# A helical minibinder against a Roseateles GGDEF protein

The target is a GGDEF domain-containing protein from Roseateles, possibly a single domain of it, with the sequence: MGLQLSRHVARSRRQGSRLTVIWIEAALHARRGAPWPDGAREALMQALSRRLRNRVRGSDEVLQVGDDSFAVVLPLAGVAEAVLIEERLQQALRGSYGVDGMLMQSALHMGSATFPDVGRSGLELAALARHNCLAAHAAVRLVPA

The starting design is a 77-residue minibinder with the sequence: SPPFAFSDAARRRAYERHLERQLERLRRIERELERQAAGGSGRAAQLLSELRQLRRKVERVLAALRAERRRRERRAR

The predicted pose of the binder on its target:
Amino acid sequence: MGLQLSRHVARSRRQGSRLTVIWIEAALHARRGAPWPDGAREALMQALSRRLRNRVRGSDEVLQVGDDSFAVVLPLAGVAEAVLIEERLQQALRGSYGVDGMLMQSALHMGSATFPDVGRSGLELAALARHNCLAAHAAVRLVPA
Amino acid sequence: SPPFAFSDAARRRAYERHLERQLERLRRIERELERQAAGGSGRAAQLLSELRQLRRKVERVLAALRAERRRRERRAR
Repeated sequence: MGLQLSRHVARSRRQGSRLTVIWIEAALHARRGAPWPDGAREALMQALSRRLRNRVRGSDEVLQVGDDSFAVVLPLAGVAEAVLIEERLQQALRGSYGVDGMLMQSALHMGSATFPDVGRSGLELAALARHNCLAAHAAVRLVPA
Repeated sequence: SPPFAFSDAARRRAYERHLERQLERLRRIERELERQAAGGSGRAAQLLSELRQLRRKVERVLAALRAERRRRERRAR
């Protein structure tokens, strides 16, 4: 991830263009409290990854950055685009997933950071996007069911 | 022990404050897009229309949460 982001930041700096990173965390759970079937988490993450890749352009990058986390790198996307793309991705990725005959639910939390509006390096940009994602996650987890 | 094990009221207020911060962010972005659209950017005008729709949605959710909080406070008397 770090090298890909550094290349994107260098290109954006040369071009005077904006670059957005969206950090996504999936909170995965089975409906009705059933135990997880073997391999269900992996299958659901693969399904989410596939949907993400189908919703972005060829110039965009989708990177799995953790067991339950993605980073989406969006060249030529400013702060306004970041907000609208986050909403679009939320809508596209929400819902139930059929895994081994069981319906699984996903809850997604997202945060973004846009160069050069915030952050000066790829590492700073990714860290800010993750921070914003975790702050949004904490706020949502504080809301009663 | 979870660090955010607040009462239901505290959890709801934290989410309200989160939405208030999001509205402030959206309004700042809209002001910038208004300047760009006034300078002739058709792209900014399109983005502004979409962002205004999103802002109104967030405003409706926040208004509903505030109304529910006031109703719960009246019942607690």

The site on the target is largely helical. One stretch places the nonpolar V79, A80, V83 and L84 among the acidic E81, E86 and E87. Near it are S112, on a strand, and a C-terminal segment running from A136 to V143. The starting binder lays two helices across the first stretch, while the beginning of helix 1 and the loop before it reach the C-terminal segment.

Every structure and every statement about binding here comes from computation, not from measurement. Each step makes one or more substitutions in the running best and is compared with it.

## Around target A80 and E81

The first step, R43I, replaces a binder arginine in helix 2 that forms a salt bridge with target E81. The substitution is expected to hurt, and the starting design remains the running best. No reliable bound arrangement is found for the variant. Isoleucine is short and uncharged, so a likely cause is that the E81 carboxylate loses its partner.

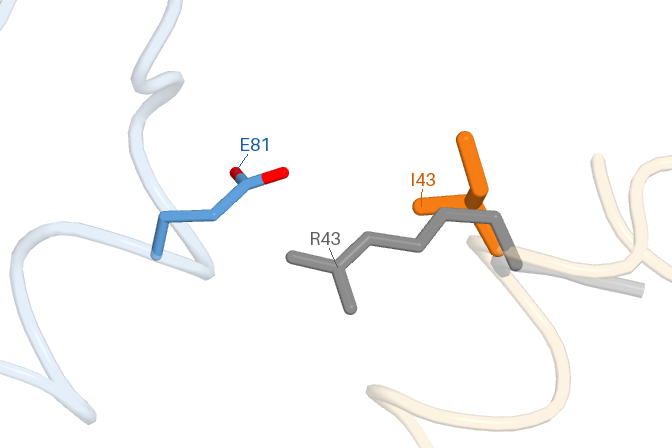
R43I near target E81, overlaid on the earlier pose, with the old side chain in gray, the new one in orange and the target in blue. Each close-up shows one of several predicted models, with close polar atoms joined by dashes; the text counts only contacts that most of the models share.

L33A shortens a leucine in binder helix 1 that rests against target A80. Computed binding goes down, and the leucine stays. Again the binder cannot be placed with confidence. Because A80 offers only a methyl group, the binder probably has to supply the bulk at this contact, which a second alanine cannot do.

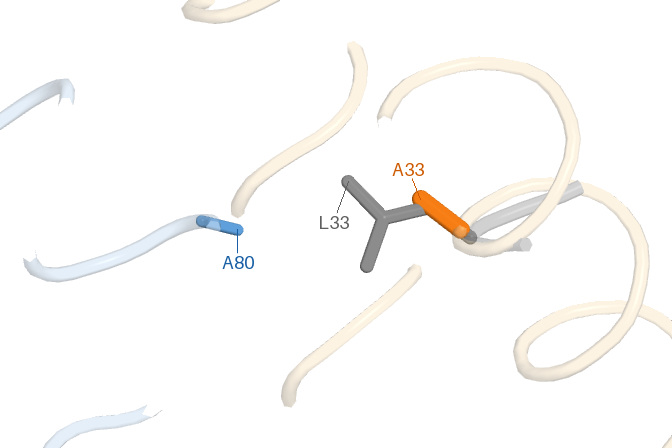
L33A beside target A80, overlaid on the earlier pose.

## Along the two binder helices

Earlier in helix 1, H18L replaces a histidine that lies against target A136 and A139. Computed binding rises sharply, and the variant becomes the running best. The binder shifts on the target: L18 keeps the contact with A136, while binder F6 and A10 now reach target V143. Alanine side chains offer no hydrogen bonds to a polar imidazole, so leucine plausibly suits this surface better, although the new placement may also contribute.

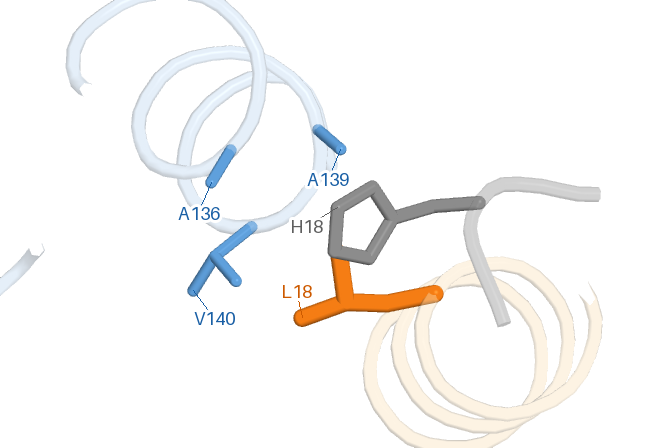
H18L with target A136, A139 and V140.

S49P places a proline in helix 2, at a serine with no consistent contact with the target. It is expected to help and is carried forward. P49 does not engage the target either, but the packing around it changes. Binder L26 and I29 gain target V83, and binder L54 gains target L84, while binder L51 loses target A80. Proline usually disturbs a helix, and here it may adjust how the helices sit on the nonpolar patch. Any such effect is indirect.

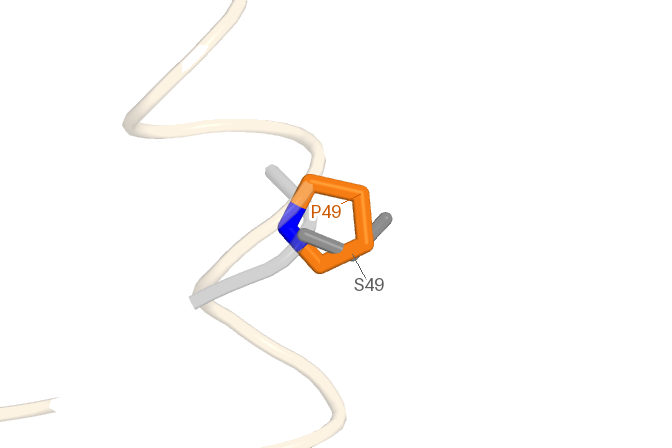
S49P, with no target residue close enough to be drawn.

The next step combines A10V/R11N/L18M/L54D. In the running best, binder A10 has no steady partner, R11 grazes target V140, L18 meets A136, and L54 lies against L84 and E87. Together the substitutions are expected to hurt badly, and none is kept. The model finds no dependable complex. L54D is a natural suspect, since it puts a negative charge beside nonpolar L84 and acidic E87, but this step cannot separate it from the others.

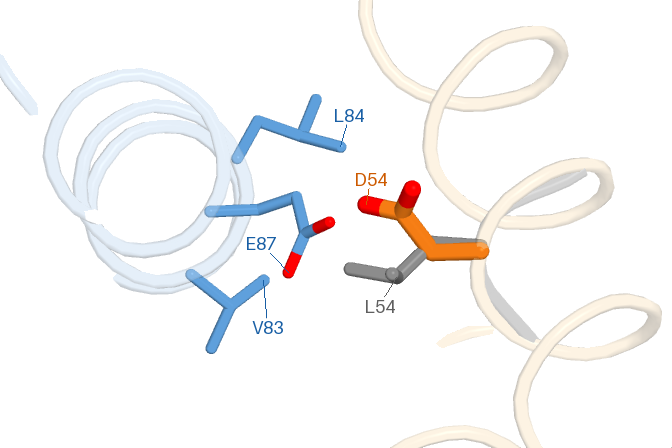
L54D with target V83, L84 and E87, overlaid on the earlier pose.

Q22K gives a positive charge to a helix 1 position where glutamine makes no lasting contact. Computed binding falls, so the running best is unchanged. K22 does form a salt bridge with target E87, but the binder moves and its L54 loses target L84. The new ion pair may not repay the lost nonpolar packing.

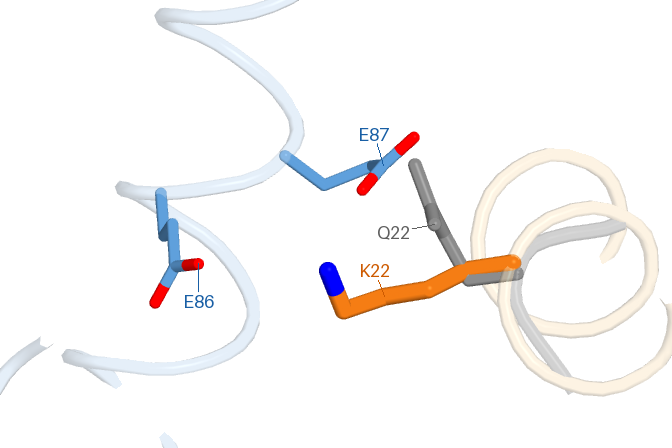
Q22K with target E86 and E87, the old binder overlaid on the new pose.

Binder R25, about a turn further along, forms a salt bridge with target E86 and a hydrogen bond to S112. R25M is expected to hurt and is set aside. The methionine settles against target V83, the pose shifts, and binder E50 picks up a salt bridge with target R88. Methionine retains much of arginine's length but not its charged, hydrogen-bonding tip, and the new contacts apparently do not make up for that.

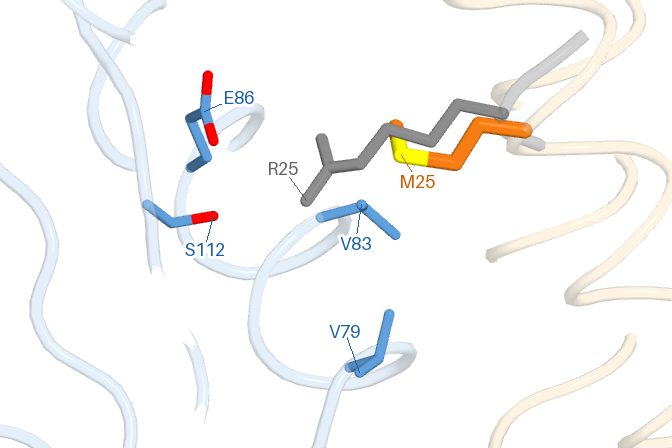
R25M with target V79, V83, E86 and S112.

## The helix 2 face and target L84

I29M/R43K/L47W/L54R alters both helices at once. Binder I29 covers target V79, A80 and V83, R43 pairs with E81, L47 leans on E81, and L54 touches L84 and E87. Computed binding drops steeply, and the whole set is discarded. With no trustworthy pose, the cause cannot be assigned. Tryptophan may crowd the interface, and arginine may suit L84 poorly despite the neighbouring acid, but neither is tested alone.

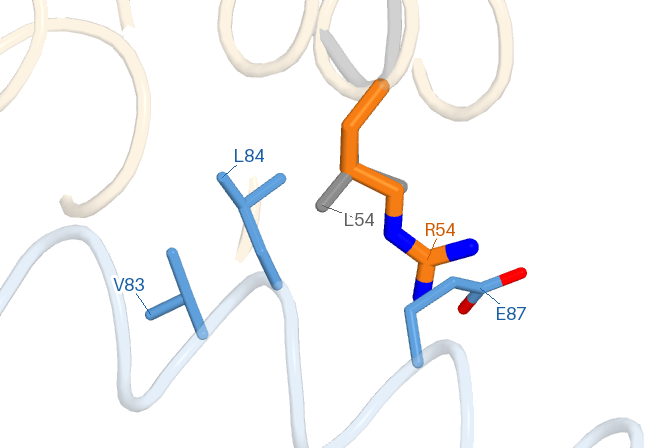
L54R with target V83, L84 and E87, overlaid on the earlier pose.

E50I makes a nonpolar residue of a binder glutamate whose side chain rests on target L84. It is expected to hurt greatly, and E50 is retained. The variant has no well-defined placement, and the contacts do not explain why a hydrophobic residue fares so poorly beside a leucine. Isoleucine branches at the β-carbon and may fit less well than glutamate's flexible stem, or the charge may help to hold the helix in shape.

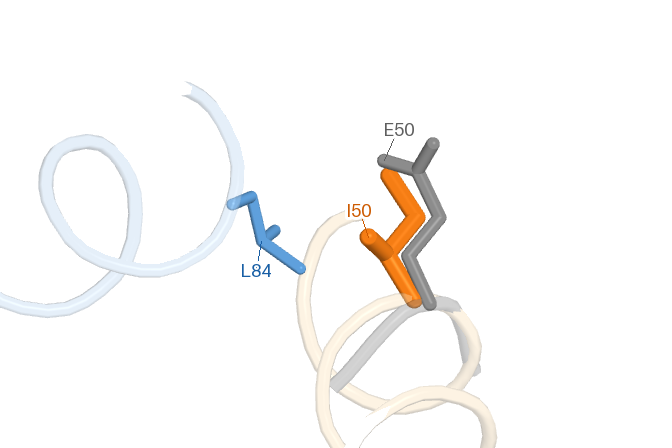
E50I beside target L84, overlaid on the earlier pose.

L54V changes only the binder leucine that spans target L84 and E87. Computed binding goes down by a wide margin, and the substitution is dropped. No confident complex emerges. Valine is still nonpolar, but it is one carbon smaller and β-branched, so either reach or shape could be responsible.

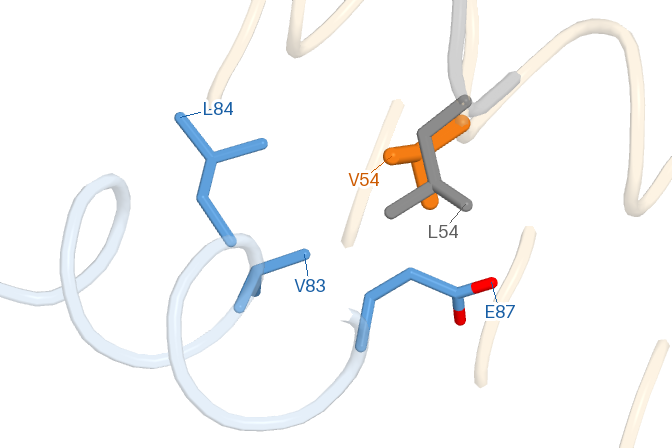
L54V with target V83, L84 and E87.

L54I replaces the same leucine, against L84 and E87, with its isomer. This too is expected to hurt severely, leaving L54 in place. The pose is again uncertain. Since isoleucine matches leucine in size and is similarly hydrophobic, shape is the likelier explanation. Both replacements branch next to the backbone, which could spoil the packing and is less favorable in a helix.

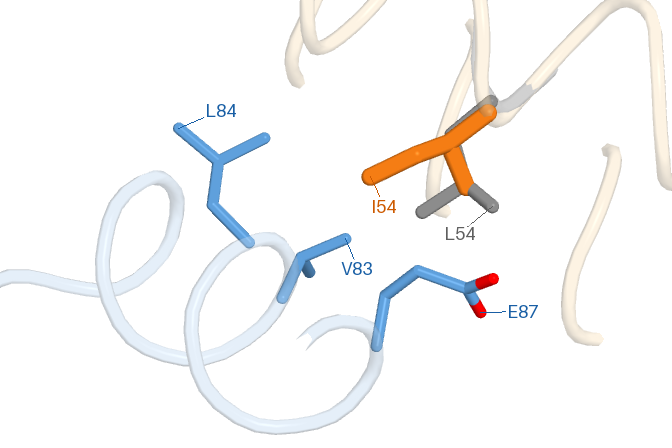
L54I with target V83, L84 and E87.

## The binder's N-terminal region and helix 2

R11M replaces the arginine early in helix 1 that only brushes target V140. Computed binding is essentially unchanged, and the running best stands. M11 lies against target R141, while binder F4 gains target L142 and binder Y15 gains V140. These additions bring no clear benefit, which suggests that packing at this end of the site counts for little.

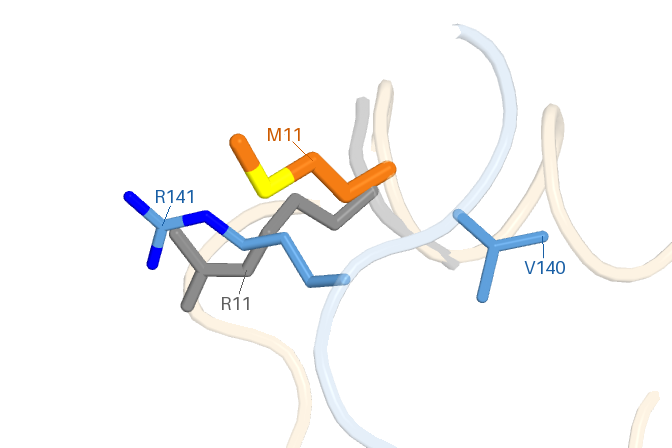
R11M with target V140 and R141.

F4P/A5E/R11Q/Q22K changes two loop residues and two in helix 1. Binder F4, A5 and Q22 have no steady partners on the target, and R11 has only its glancing contact with V140. Computed binding goes up, and all four substitutions enter the running best. P4, E5 and Q11 make no consistent contacts, whereas K22 forms a salt bridge with target E87, this time without costing L54 its contact with L84. Q22K alone was expected to hurt, so the accompanying changes seem to matter, perhaps by letting the bridge form without displacing the binder. No single substitution can take the credit.

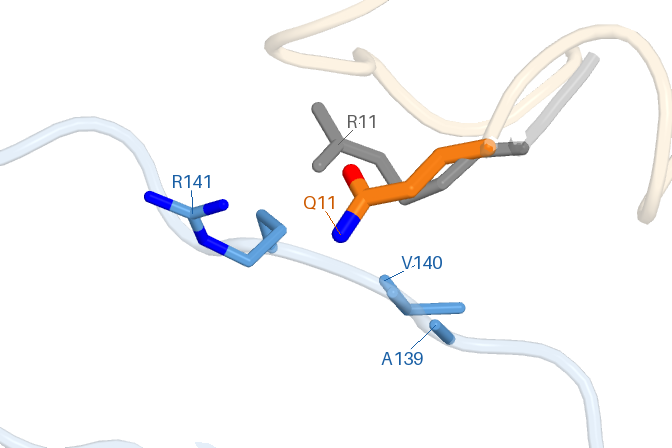
R11Q with target A139, V140 and R141.

In the same loop, S7E replaces a serine with no regular contact with the target. It is expected to make little difference and is not adopted. E7 touches target V143, and binder L18 adds a contact with V140. As with R11M, more contact with the target's C-terminal residues seems to add little.

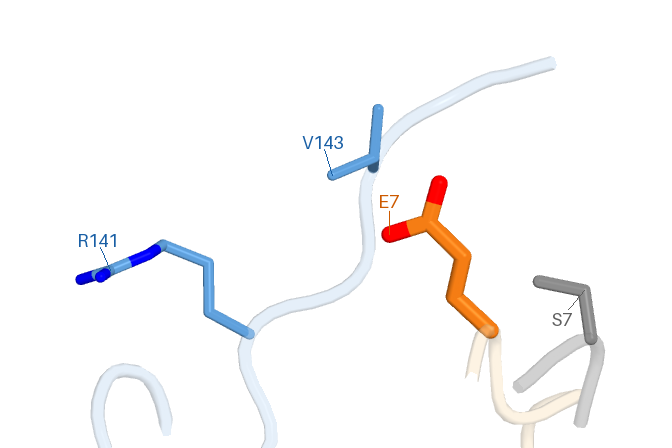
S7E with target R141 and V143.

L51A trims a helix 2 leucine that sits against target L84. Computed binding falls heavily, so the leucine is kept. A51 still touches L84, but the binder is displaced. Binder I29 loses target V79, L54 loses L84, and K57 loses its salt bridge with E87. Binder L47 moves onto L84 and K22 packs against E87, while binder R43 comes close to the like-charged target R57. The bulk of L51 probably sets the spacing on which the other contacts depend.

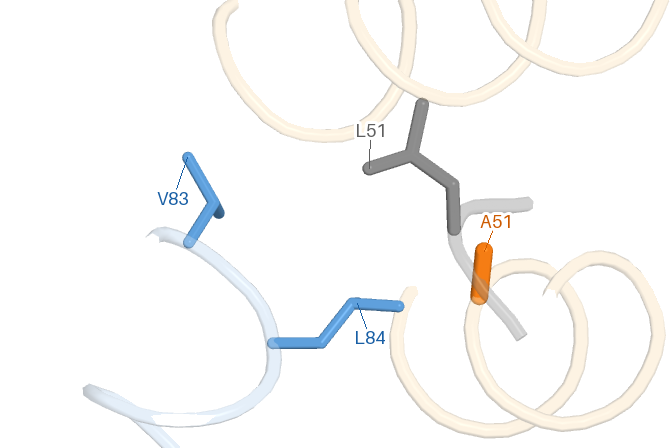
L51A with target V83 and L84.

P3K replaces a proline near the binder's N-terminus that has no stable contact with the target. Computed binding stays about level, and the running best is retained. K3 also finds no partner, though binder E5 now touches target V143. The position probably lies too far from the site to matter much.

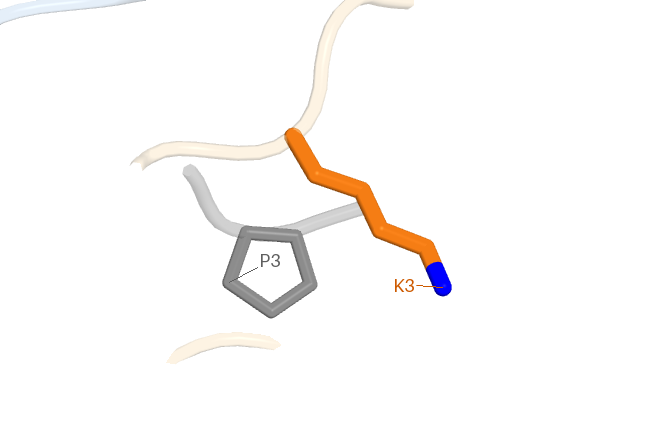
P3K, the old binder overlaid on the new pose, with no target residue close enough to be drawn.

## What the target wants from a binder

The best design overall carries F4P/A5E/R11Q/H18L/Q22K/S49P. Its computed binding is far above that of the starting design, and its interface is predicted with confidence.

Its sequence is: SPPPEFSDAAQRRAYERLLERKLERLRRIERELERQAAGGSGRAAQLLPELRQLRRKVERVLAALRAERRRRERRAR

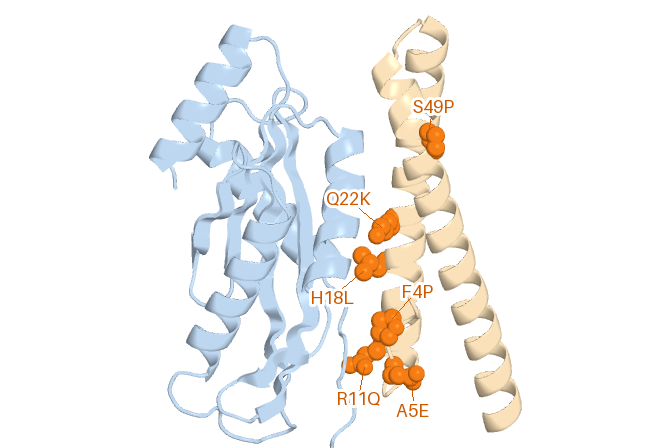
The final complex, with the target in pale blue, the binder in pale orange and the side chains that differ from the start as orange spheres.

The predictions favor a closely fitted nonpolar core over target V79, A80, V83 and L84. Binder L26, I29 and L33 supply it from helix 1, and L51 and L54 from helix 2. Positions 33 and 51 need more bulk than alanine, and position 54 prefers leucine even to isoleucine. Binder E50 also rests on L84 and is favored over isoleucine. Further away, leucine is preferred to histidine at position 18, opposite target A136.

Around this core, the predictions favor positive charges facing the target's acids. Binder R43 pairs with E81, where L47 also packs, and K22 and K57 pair with E87, although K22 is favored only in combination with other changes. Arginine is preferred to methionine at position 25, even though it packs against V83 in the best design instead of making its earlier polar contacts. P49 is favored without touching the target.

The changes to avoid are shrinking the core leucines, placing β-branched residues at 50 or 54, removing the charge at 25 or 43, and adding a salt bridge at the expense of packing on L84. Extra contacts with target residues 140 to 143 are, by themselves, expected to offer little.